Student: The target is a bacterial heavy metal-binding protein: MITLNVVGMTCNHCVHSVTTALQAVAGVENVSVNLQDGRARVDGKADPQALVRAVEGEGYKAKVLESR

The starting antibody Fv is: VH: EVQLVESGGGLVQPGGSLRLSCAASGFTSDNSYVHWVRQAPGKGLEWVASIFLLTSSTSYADSVKGRFTISADTSKNTAYLQMNSLRAEDTAVYYCAREPDDYYDDSDLYFAMAYWGQGTLVTVSS VL: DIQMTQSPSSLSASVGDRVTITCRASQSIDKFLAWYQQKPGKAPKLLIYSASSLQSGVPSRFSGSRSGTDFTLTISSLQPEDFATYYCQQYASIIETFGQGTKVEIK

Predicted structure:
Amino acid sequence: MITLNVVGMTCNHCVHSVTTALQAVAGVENVSVNLQDGRARVDGKADPQALVRAVEGEGYKAKVLESR
Amino acid sequence: EVQLVESGGGLVQPGGSLRLSCAASGFTSDNSYVHWVRQAPGKGLEWVASIFLLTSSTSYADSVKGRFTISADTSKNTAYLQMNSLRAEDTAVYYCAREPDDYYDDSDLYFAMAYWGQGTLVTVSS
Amino acid sequence: DIQMTQSPSSLSASVGDRVTITCRASQSIDKFLAWYQQKPGKAPKLLIYSASSLQSGVPSRFSGSRSGTDFTLTISSLQPEDFATYYCQQYASIIETFGQGTKVEIK
């Protein structure tokens, strides 16, 4: 599972746009986008760079989160 | 300690080209955006371009799109702004700016421009 | 593009005054708003991120607030070192935008 931090999602339409874009990335199995914490959780074997590019293509910023 | 140092500014004629550099030290991650922000004499701040180091994805202000290219060489910890077809209105101090390297649970801090260089002056004049 | 309308363009104030600067976003940017201070000949300095979070090392007399798309920077008791130009900036989009700035001058 890869977790992205997504900035700029301000409504449920934004969440749907990001979810759809991430679902289209090769190797993605499941996507969960949470508006309140700005996190997108992606299951599967997708390239993290491709996931970030998909989010950026919708006009939002994304970073890969690191665990402590 | 985190530092950003811009270089490559100078005097150039309209239609000319310049390449700016932003050398970074004290950063440990490519999970970061680098921004160029300019300020014309006596004017406010204007964002110019950004690159996300991890993906090399770029974005540009409409005023520079097609003329400027942002790039990075992560092996040298350096970002670049290639400026072509320069115009008098491009005259400004050019700053580079970066987000913090800390990408843990504070997502909002990750995107604020916390680190700035000293700026490099570009003058476009006949 | 998201436009940031900052007001006033300038103000004159005395040491000890309460100063309020506002920014309005042309559309929702949630809390993704930063405030910067710039002194003549220097690079901008981050003061506030996430509309109301104080950056490390910034004096507590600075504060930020949000009401919908209206954002406010407040200096509770102006000090001599606070005479500067202040900018808001939205970072909700990959296209970044700054307000036009507010110059705070000695009265």

Where do they meet?

Tutor: At target strands bearing Asn5, Val7, Lys61 and Lys63, a helix bearing Val52 and Glu56, and the tail ending at Arg68. Binder residues are marked HC (heavy chain) or LC (light chain), unmarked ones are the target's, and numbering is sequential along each chain. Every structure and binding effect here is computed, not measured.

Student: The first candidate has HC Tyr33→Met and LC Ala92→Tyr. The tyrosine hydrogen-bonds to Glu56 and lies against Lys61 and Lys63; the alanine grazes Val7 and Gly8. Does this variant hold on more tightly?

Tutor: Seemingly not; its predicted grip stays similar, so we keep the start. HC Met33 loses the Glu56 bond, while LC Tyr92 bonds to the Gly8 backbone and reaches Thr10. Loss and gain may cancel.

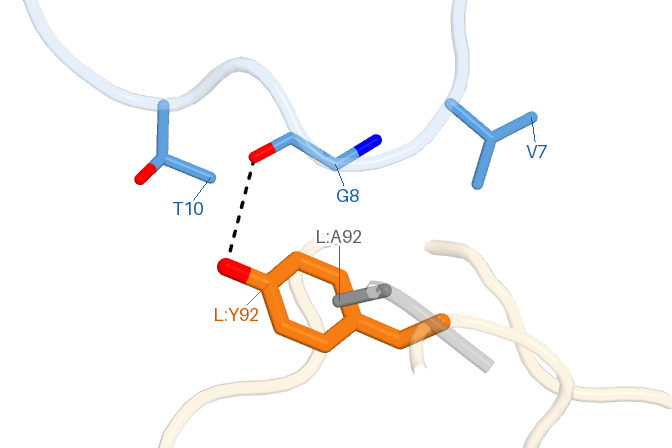
LC Ala92→Tyr beside Val7, Gly8 and Thr10, with the old side chain gray, the new one orange and target residues blue. Each close-up shows one of several predicted models, with close polar atoms joined by dashes; only those that persist from model to model count as bonds in the text.

Student: HC Ser57 hydrogen-bonds to Glu56, and LC Asp30 has no steady contact. Explain what HC Ser57→Gly with LC Asp30→Thr does.

Tutor: It leaves predicted binding about unchanged and isn't kept. Glycine gives up the bond, and threonine meets Thr10, perhaps compensating.

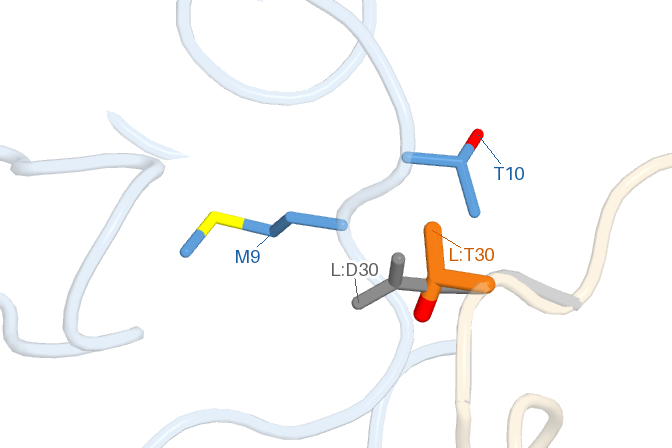
LC Asp30→Thr with Met9 and Thr10.

Student: HC Asn31 touches Lys63 and bonds to the Val64 backbone; LC Ser93 skims Lys61. Do HC Asn31→Tyr and LC Ser93→Arg compromise recognition?

Tutor: Yes, severely in the prediction, so both are dropped. No reliable pose emerges. The ring may crowd the target's backbone, or arginine may repel Lys61.

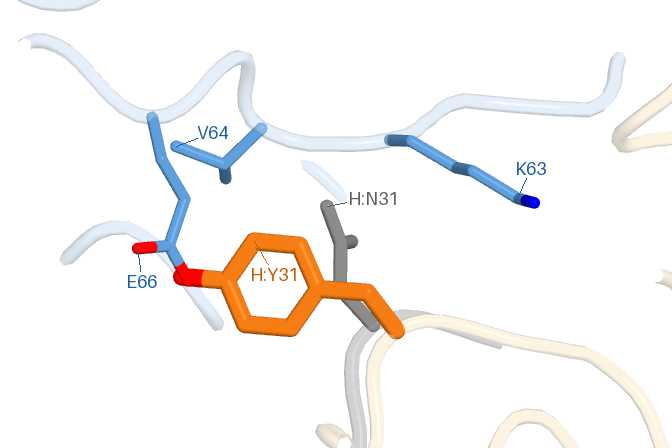
HC Asn31→Tyr with Lys63, Val64 and Glu66.

Student: HC Phe52 rests on Val52 and Lys63, and LC Phe32 on Val7. Suppose HC Phe52→Met and LC Phe32→Tyr were introduced. What would happen?

Tutor: Predicted binding improves, making this the best design so far. Methionine lies against Val52 and Glu56, and tyrosine covers Gly8 as well as Val7. A flexible chain may suit the helix better, though either change could be responsible.

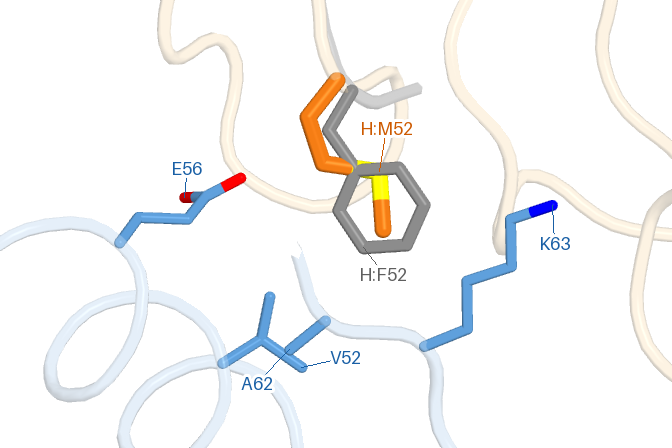
HC Phe52→Met with Val52, Glu56, Ala62 and Lys63.

Student: HC Asn31 now contacts Lys63 and Val64, and HC Tyr110 bonds to Lys63 through its backbone. Do HC Asn31→Ser and HC Tyr110→Gly hurt binding?

Tutor: No, they are predicted to help, and both carry forward. The hydrogen bonds to Val64 and Lys63 survive, while HC Ser29 gains a bond to Glu66 and HC Asp102 a salt bridge to Lys63. Smaller side chains may let the loops settle closer.

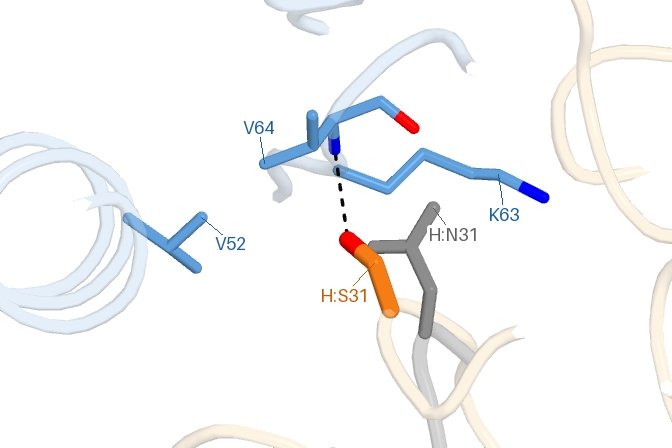
HC Asn31→Ser with Val52, Lys63 and Val64.

Student: Next come HC Ser29→His, HC Tyr103→Ser and LC Glu96→Tyr. The old residues respectively bond to Glu66, lie against Glu66 and Arg68, and pair with Lys61. Is the hold tighter?

Tutor: Seemingly not; the modelled grip loosens greatly, and we discard them. Both HC positions leave their tail partners, and LC Tyr96 offers Lys61 a hydrogen bond instead of a salt bridge. Any of these losses could matter.

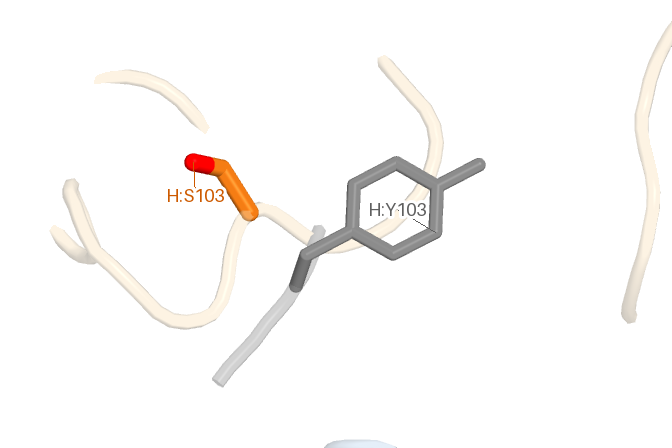
HC Tyr103→Ser, with the old binder laid onto the new pose and no target residue near enough to draw.

Student: HC Ser107 has no steady partner, HC Phe111 covers Asn5, Val7 and Lys61 through Lys63, and LC Tyr91 bonds to Lys61 by its backbone. What do HC Ser107→Arg, HC Phe111→Met and LC Tyr91→Asp do?

Tutor: They enhance predicted binding, giving a new best design so far. Arginine only brushes Arg39, methionine keeps Val7 and both lysines, and aspartate keeps the backbone bond. HC Tyr33 regains contact with Lys63. Methionine may fit more easily, and negative charge may suit Lys61, but neither is isolated.

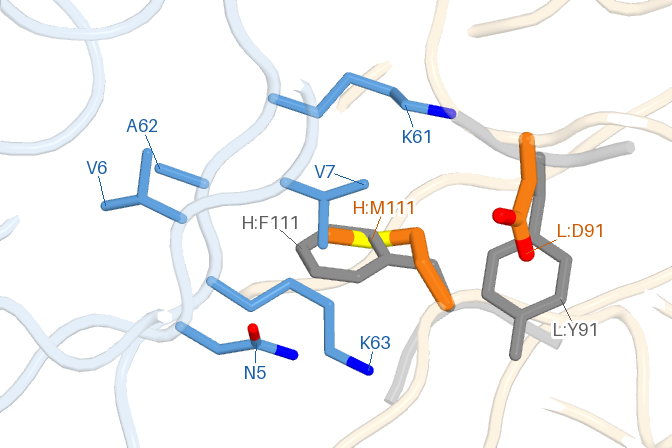
HC Phe111→Met and LC Tyr91→Asp with Asn5, Val7, Lys61 and Lys63.

Student: HC Ser31 holds Val64, and HC Met111 touches Val7, Lys61 and Lys63. Does reverting them, HC Ser31→Asn and HC Met111→Phe, compromise recognition?

Tutor: Yes, predicted recognition suffers badly, so neither is kept. Both larger residues touch more of the target, yet HC Ser29, HC Tyr33 and HC Met52 lose packing. Bulk at one or both positions may displace neighbours.

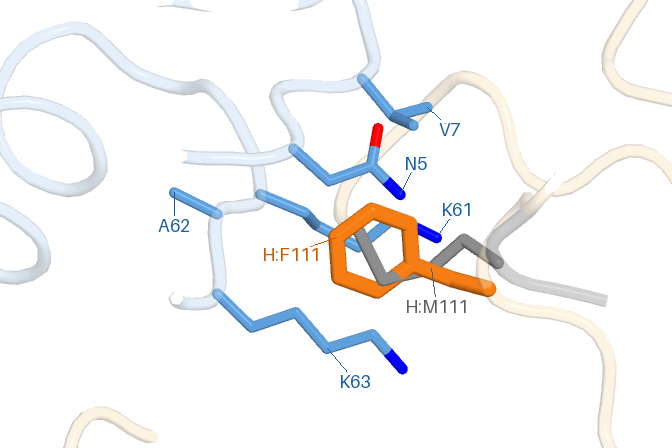
HC Met111→Phe with Asn5, Val7, Lys61, Ala62 and Lys63.

Student: HC Tyr33 bonds to Glu56 and the Ala62 backbone and touches both lysines; HC Glu99 pairs with Lys63. Suppose we introduce HC Tyr33→Asp and HC Glu99→Lys?

Tutor: Binding is expected to weaken greatly, so we decline them. The complex can't be placed with confidence. Plausibly each brings like charges together, aspartate near Glu56 and lysine near Lys63.

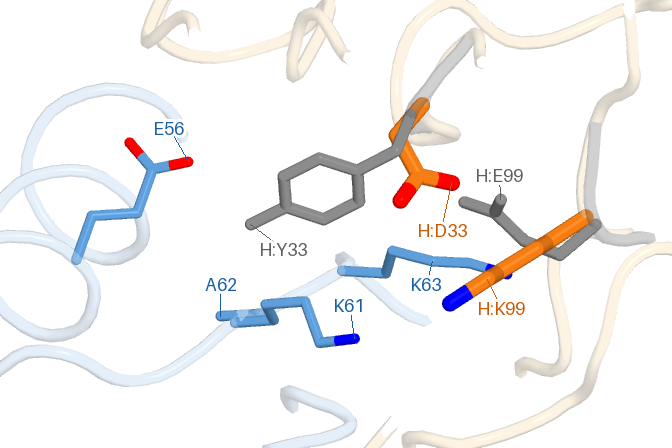
HC Tyr33→Asp and HC Glu99→Lys, laid onto the earlier design's pose, with Glu56, Lys61 and Lys63.

Student: HC Asp102 engages Asn5, Lys63, Leu65 and the Glu66 backbone. HC Tyr103 lies along Glu66 to Arg68, and HC Gly110 grazes Asn5 and Lys63. Do HC Asp102→Glu, HC Tyr103→Ser and HC Gly110→His hurt?

Tutor: Yes, they hurt predicted binding heavily and are dropped. Glutamate keeps Asn5 and Lys63 but loses Leu65 and the backbone bond; serine and histidine make only glancing contact. The loop probably loses its fit along the tail.

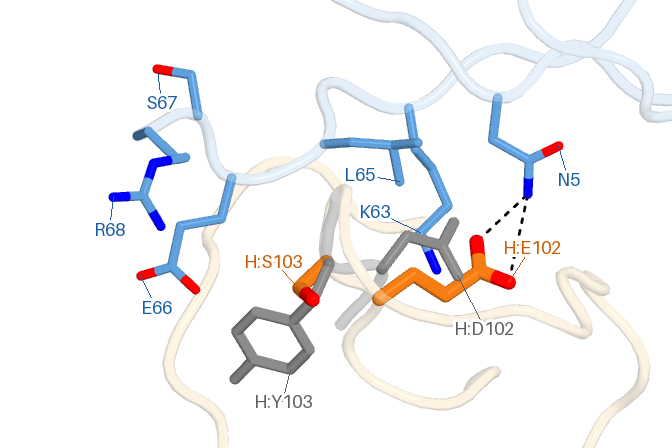
HC Asp102→Glu and HC Tyr103→Ser with Asn5, Lys63 and Leu65 through Arg68.

Student: With HC Tyr103 on the tail, LC Tyr32 on Val7 and Gly8, and LC Ala92 just reaching that pair, do HC Tyr103→Ser, LC Tyr32→Phe and LC Ala92→Pro tighten the hold?

Tutor: Seemingly not; the computed grip is far looser, and they are set aside. Serine leaves the tail, phenylalanine has no steady contact, and proline adds little. New salt bridges to Asp37 and Lys61 apparently cannot replace the lost aromatic packing.

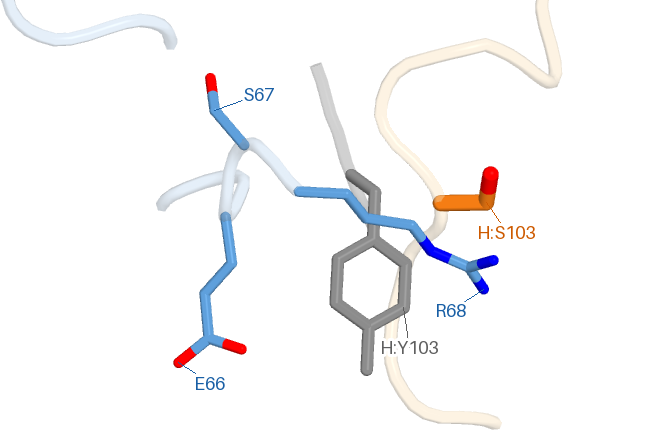
HC Tyr103→Ser with Glu66, Ser67 and Arg68.

Student: HC Tyr33 spans Glu56 and Lys61 through Lys63, while LC Tyr32 covers Val7 and Gly8. Explain what HC Tyr33→Gln with LC Tyr32→Asn does.

Tutor: It sharply impairs predicted binding, so both tyrosines stay. Glutamine scarcely reaches Lys61, and asparagine only skims Val7 and Gly8. These amides probably cannot supply the rings' broad surfaces.

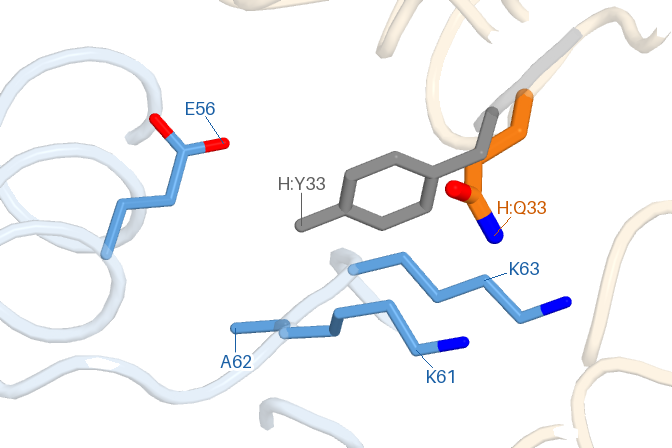
HC Tyr33→Gln with Glu56, Lys61, Ala62 and Lys63.

Student: HC Ser57 bonds to Glu56, and HC Asp102 links Asn5, Lys63 and the tail. Do HC Ser57→His and HC Asp102→His compromise recognition?

Tutor: Yes, predicted recognition declines, and neither is kept. HC His57 touches Glu56 without bonding. HC His102 keeps the Asn5 and Glu66 bonds but loses the salt bridge and Leu65. I suspect position 102, since the earlier candidate lacking the HC Ser57 bond held level.

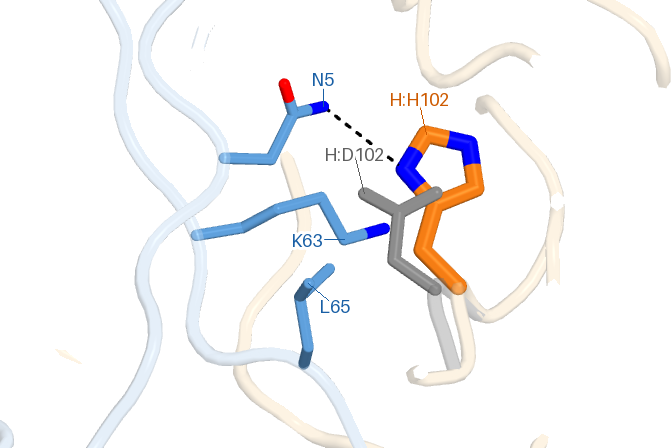
HC Asp102→His with Asn5, Lys63 and Leu65.

Student: Consider HC Tyr33→Phe, HC Tyr103→Trp and HC Tyr104→Phe. The first tyrosine bonds to Glu56 and Ala62, the second lines the tail, and the third bonds to the Met1, Thr3 and Glu66 backbones. What would happen?

Tutor: Predicted binding weakens greatly, and the tyrosines stay. HC Phe33 keeps only Lys61, HC Trp103 retains Glu66 and Arg68, and HC Phe104 touches just Ser67. The missing hydroxyls may matter, though tryptophan's bulk could also contribute.

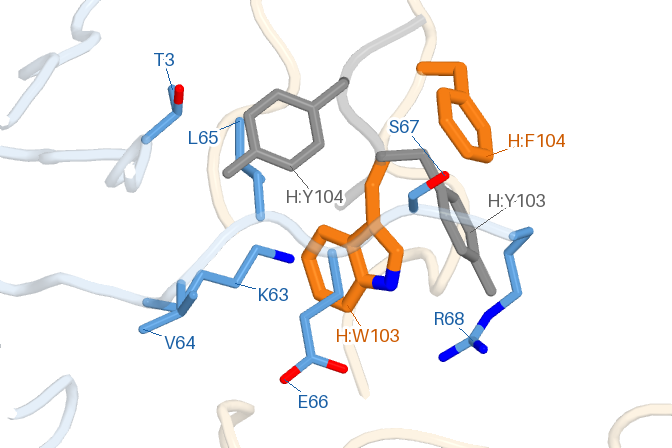
HC Tyr104→Phe and HC Tyr103→Trp with Thr3 and Lys63 through Arg68.

Student: HC Ser32 brushes Lys63, and LC Ile94 brushes Gly59 and Lys61. Do HC Ser32→Val and LC Ile94→Pro hurt?

Tutor: No, predicted binding is essentially unchanged, and the best design so far stands. Valine remains peripheral, and proline rests against Lys61. Neither position seems to bear much load.

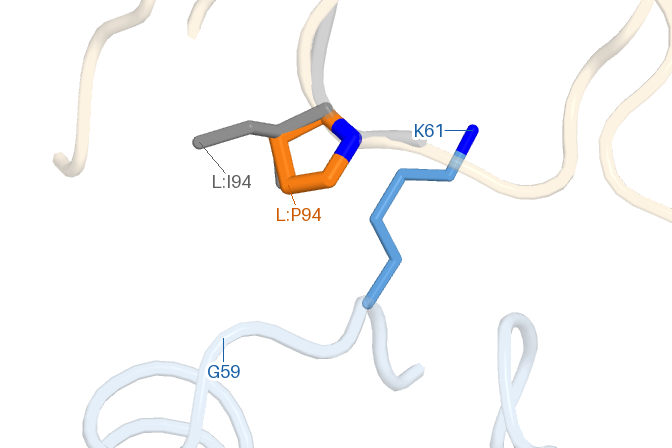
LC Ile94→Pro with Gly59 and Lys61.

Student: HC Tyr33 sits among Glu56 and the lysines, and HC Leu109 lies against Asn5, Arg39 and Leu65. Do HC Tyr33→Asp and HC Leu109→Asp give a tighter hold?

Tutor: Seemingly not; the predicted grip is far weaker, and they are dropped. No dependable pose appears, as with the earlier HC Asp33 candidate. Burying charge in place of two packing residues is probably costly.

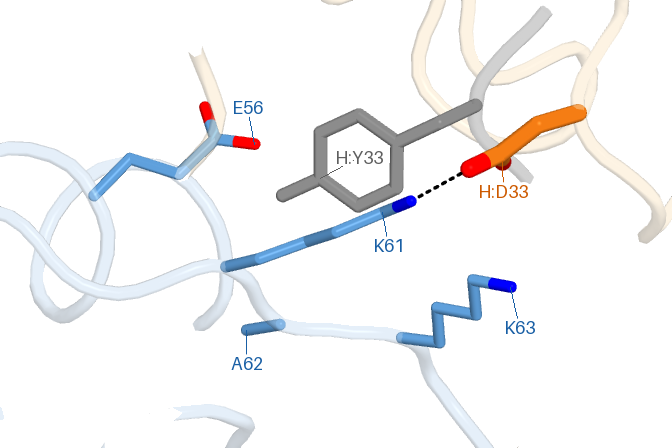
HC Tyr33→Asp with Glu56, Lys61, Ala62 and Lys63.

Student: Which design is best overall?

Tutor: The one carrying HC Asn31→Ser, Phe52→Met, Ser107→Arg, Tyr110→Gly and Phe111→Met, plus LC Phe32→Tyr and Tyr91→Asp. It is predicted to bind far better than the start, with a confidently modelled interface: VH: EVQLVESGGGLVQPGGSLRLSCAASGFTSDSSYVHWVRQAPGKGLEWVASIMLLTSSTSYADSVKGRFTISADTSKNTAYLQMNSLRAEDTAVYYCAREPDDYYDDRDLGMAMAYWGQGTLVTVSS VL: DIQMTQSPSSLSASVGDRVTITCRASQSIDKYLAWYQQKPGKAPKLLIYSASSLQSGVPSRFSGSRSGTDFTLTISSLQPEDFATYYCQQDASIIETFGQGTKVEIK

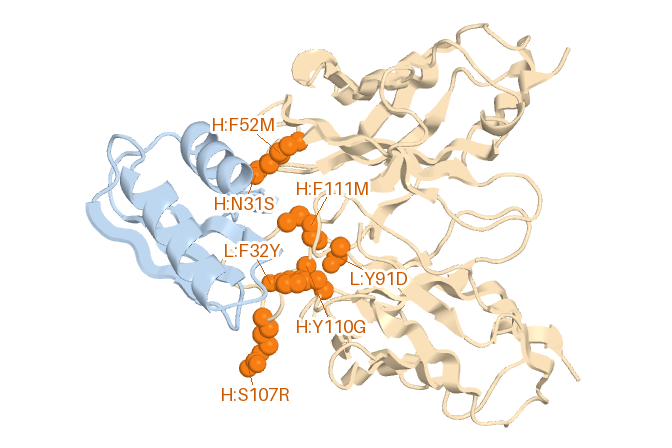
The whole final complex, with the target pale blue, the binder pale orange and side chains that differ from the start as orange spheres.

Student: So what does this target want?

Tutor: The predictions favor acidic partners for its lysines: LC Glu96 for Lys61, and HC Glu99 and HC Asp102 for Lys63. They favor tyrosines at HC 33 beside Glu56, HC 103 and 104 along the tail, and LC 32 over Val7, although methionine at HC 33 was tolerated alongside LC Tyr92. Small residues appear to suit HC 31 and 110, flexible hydrophobic ones HC 52 and 111, and leucine HC 109.

They disfavor bulk at HC 31, aspartate at HC 33, serine at HC 103 and positive charge facing the lysines. Since the changes always came in groups, each single-position preference remains an inference.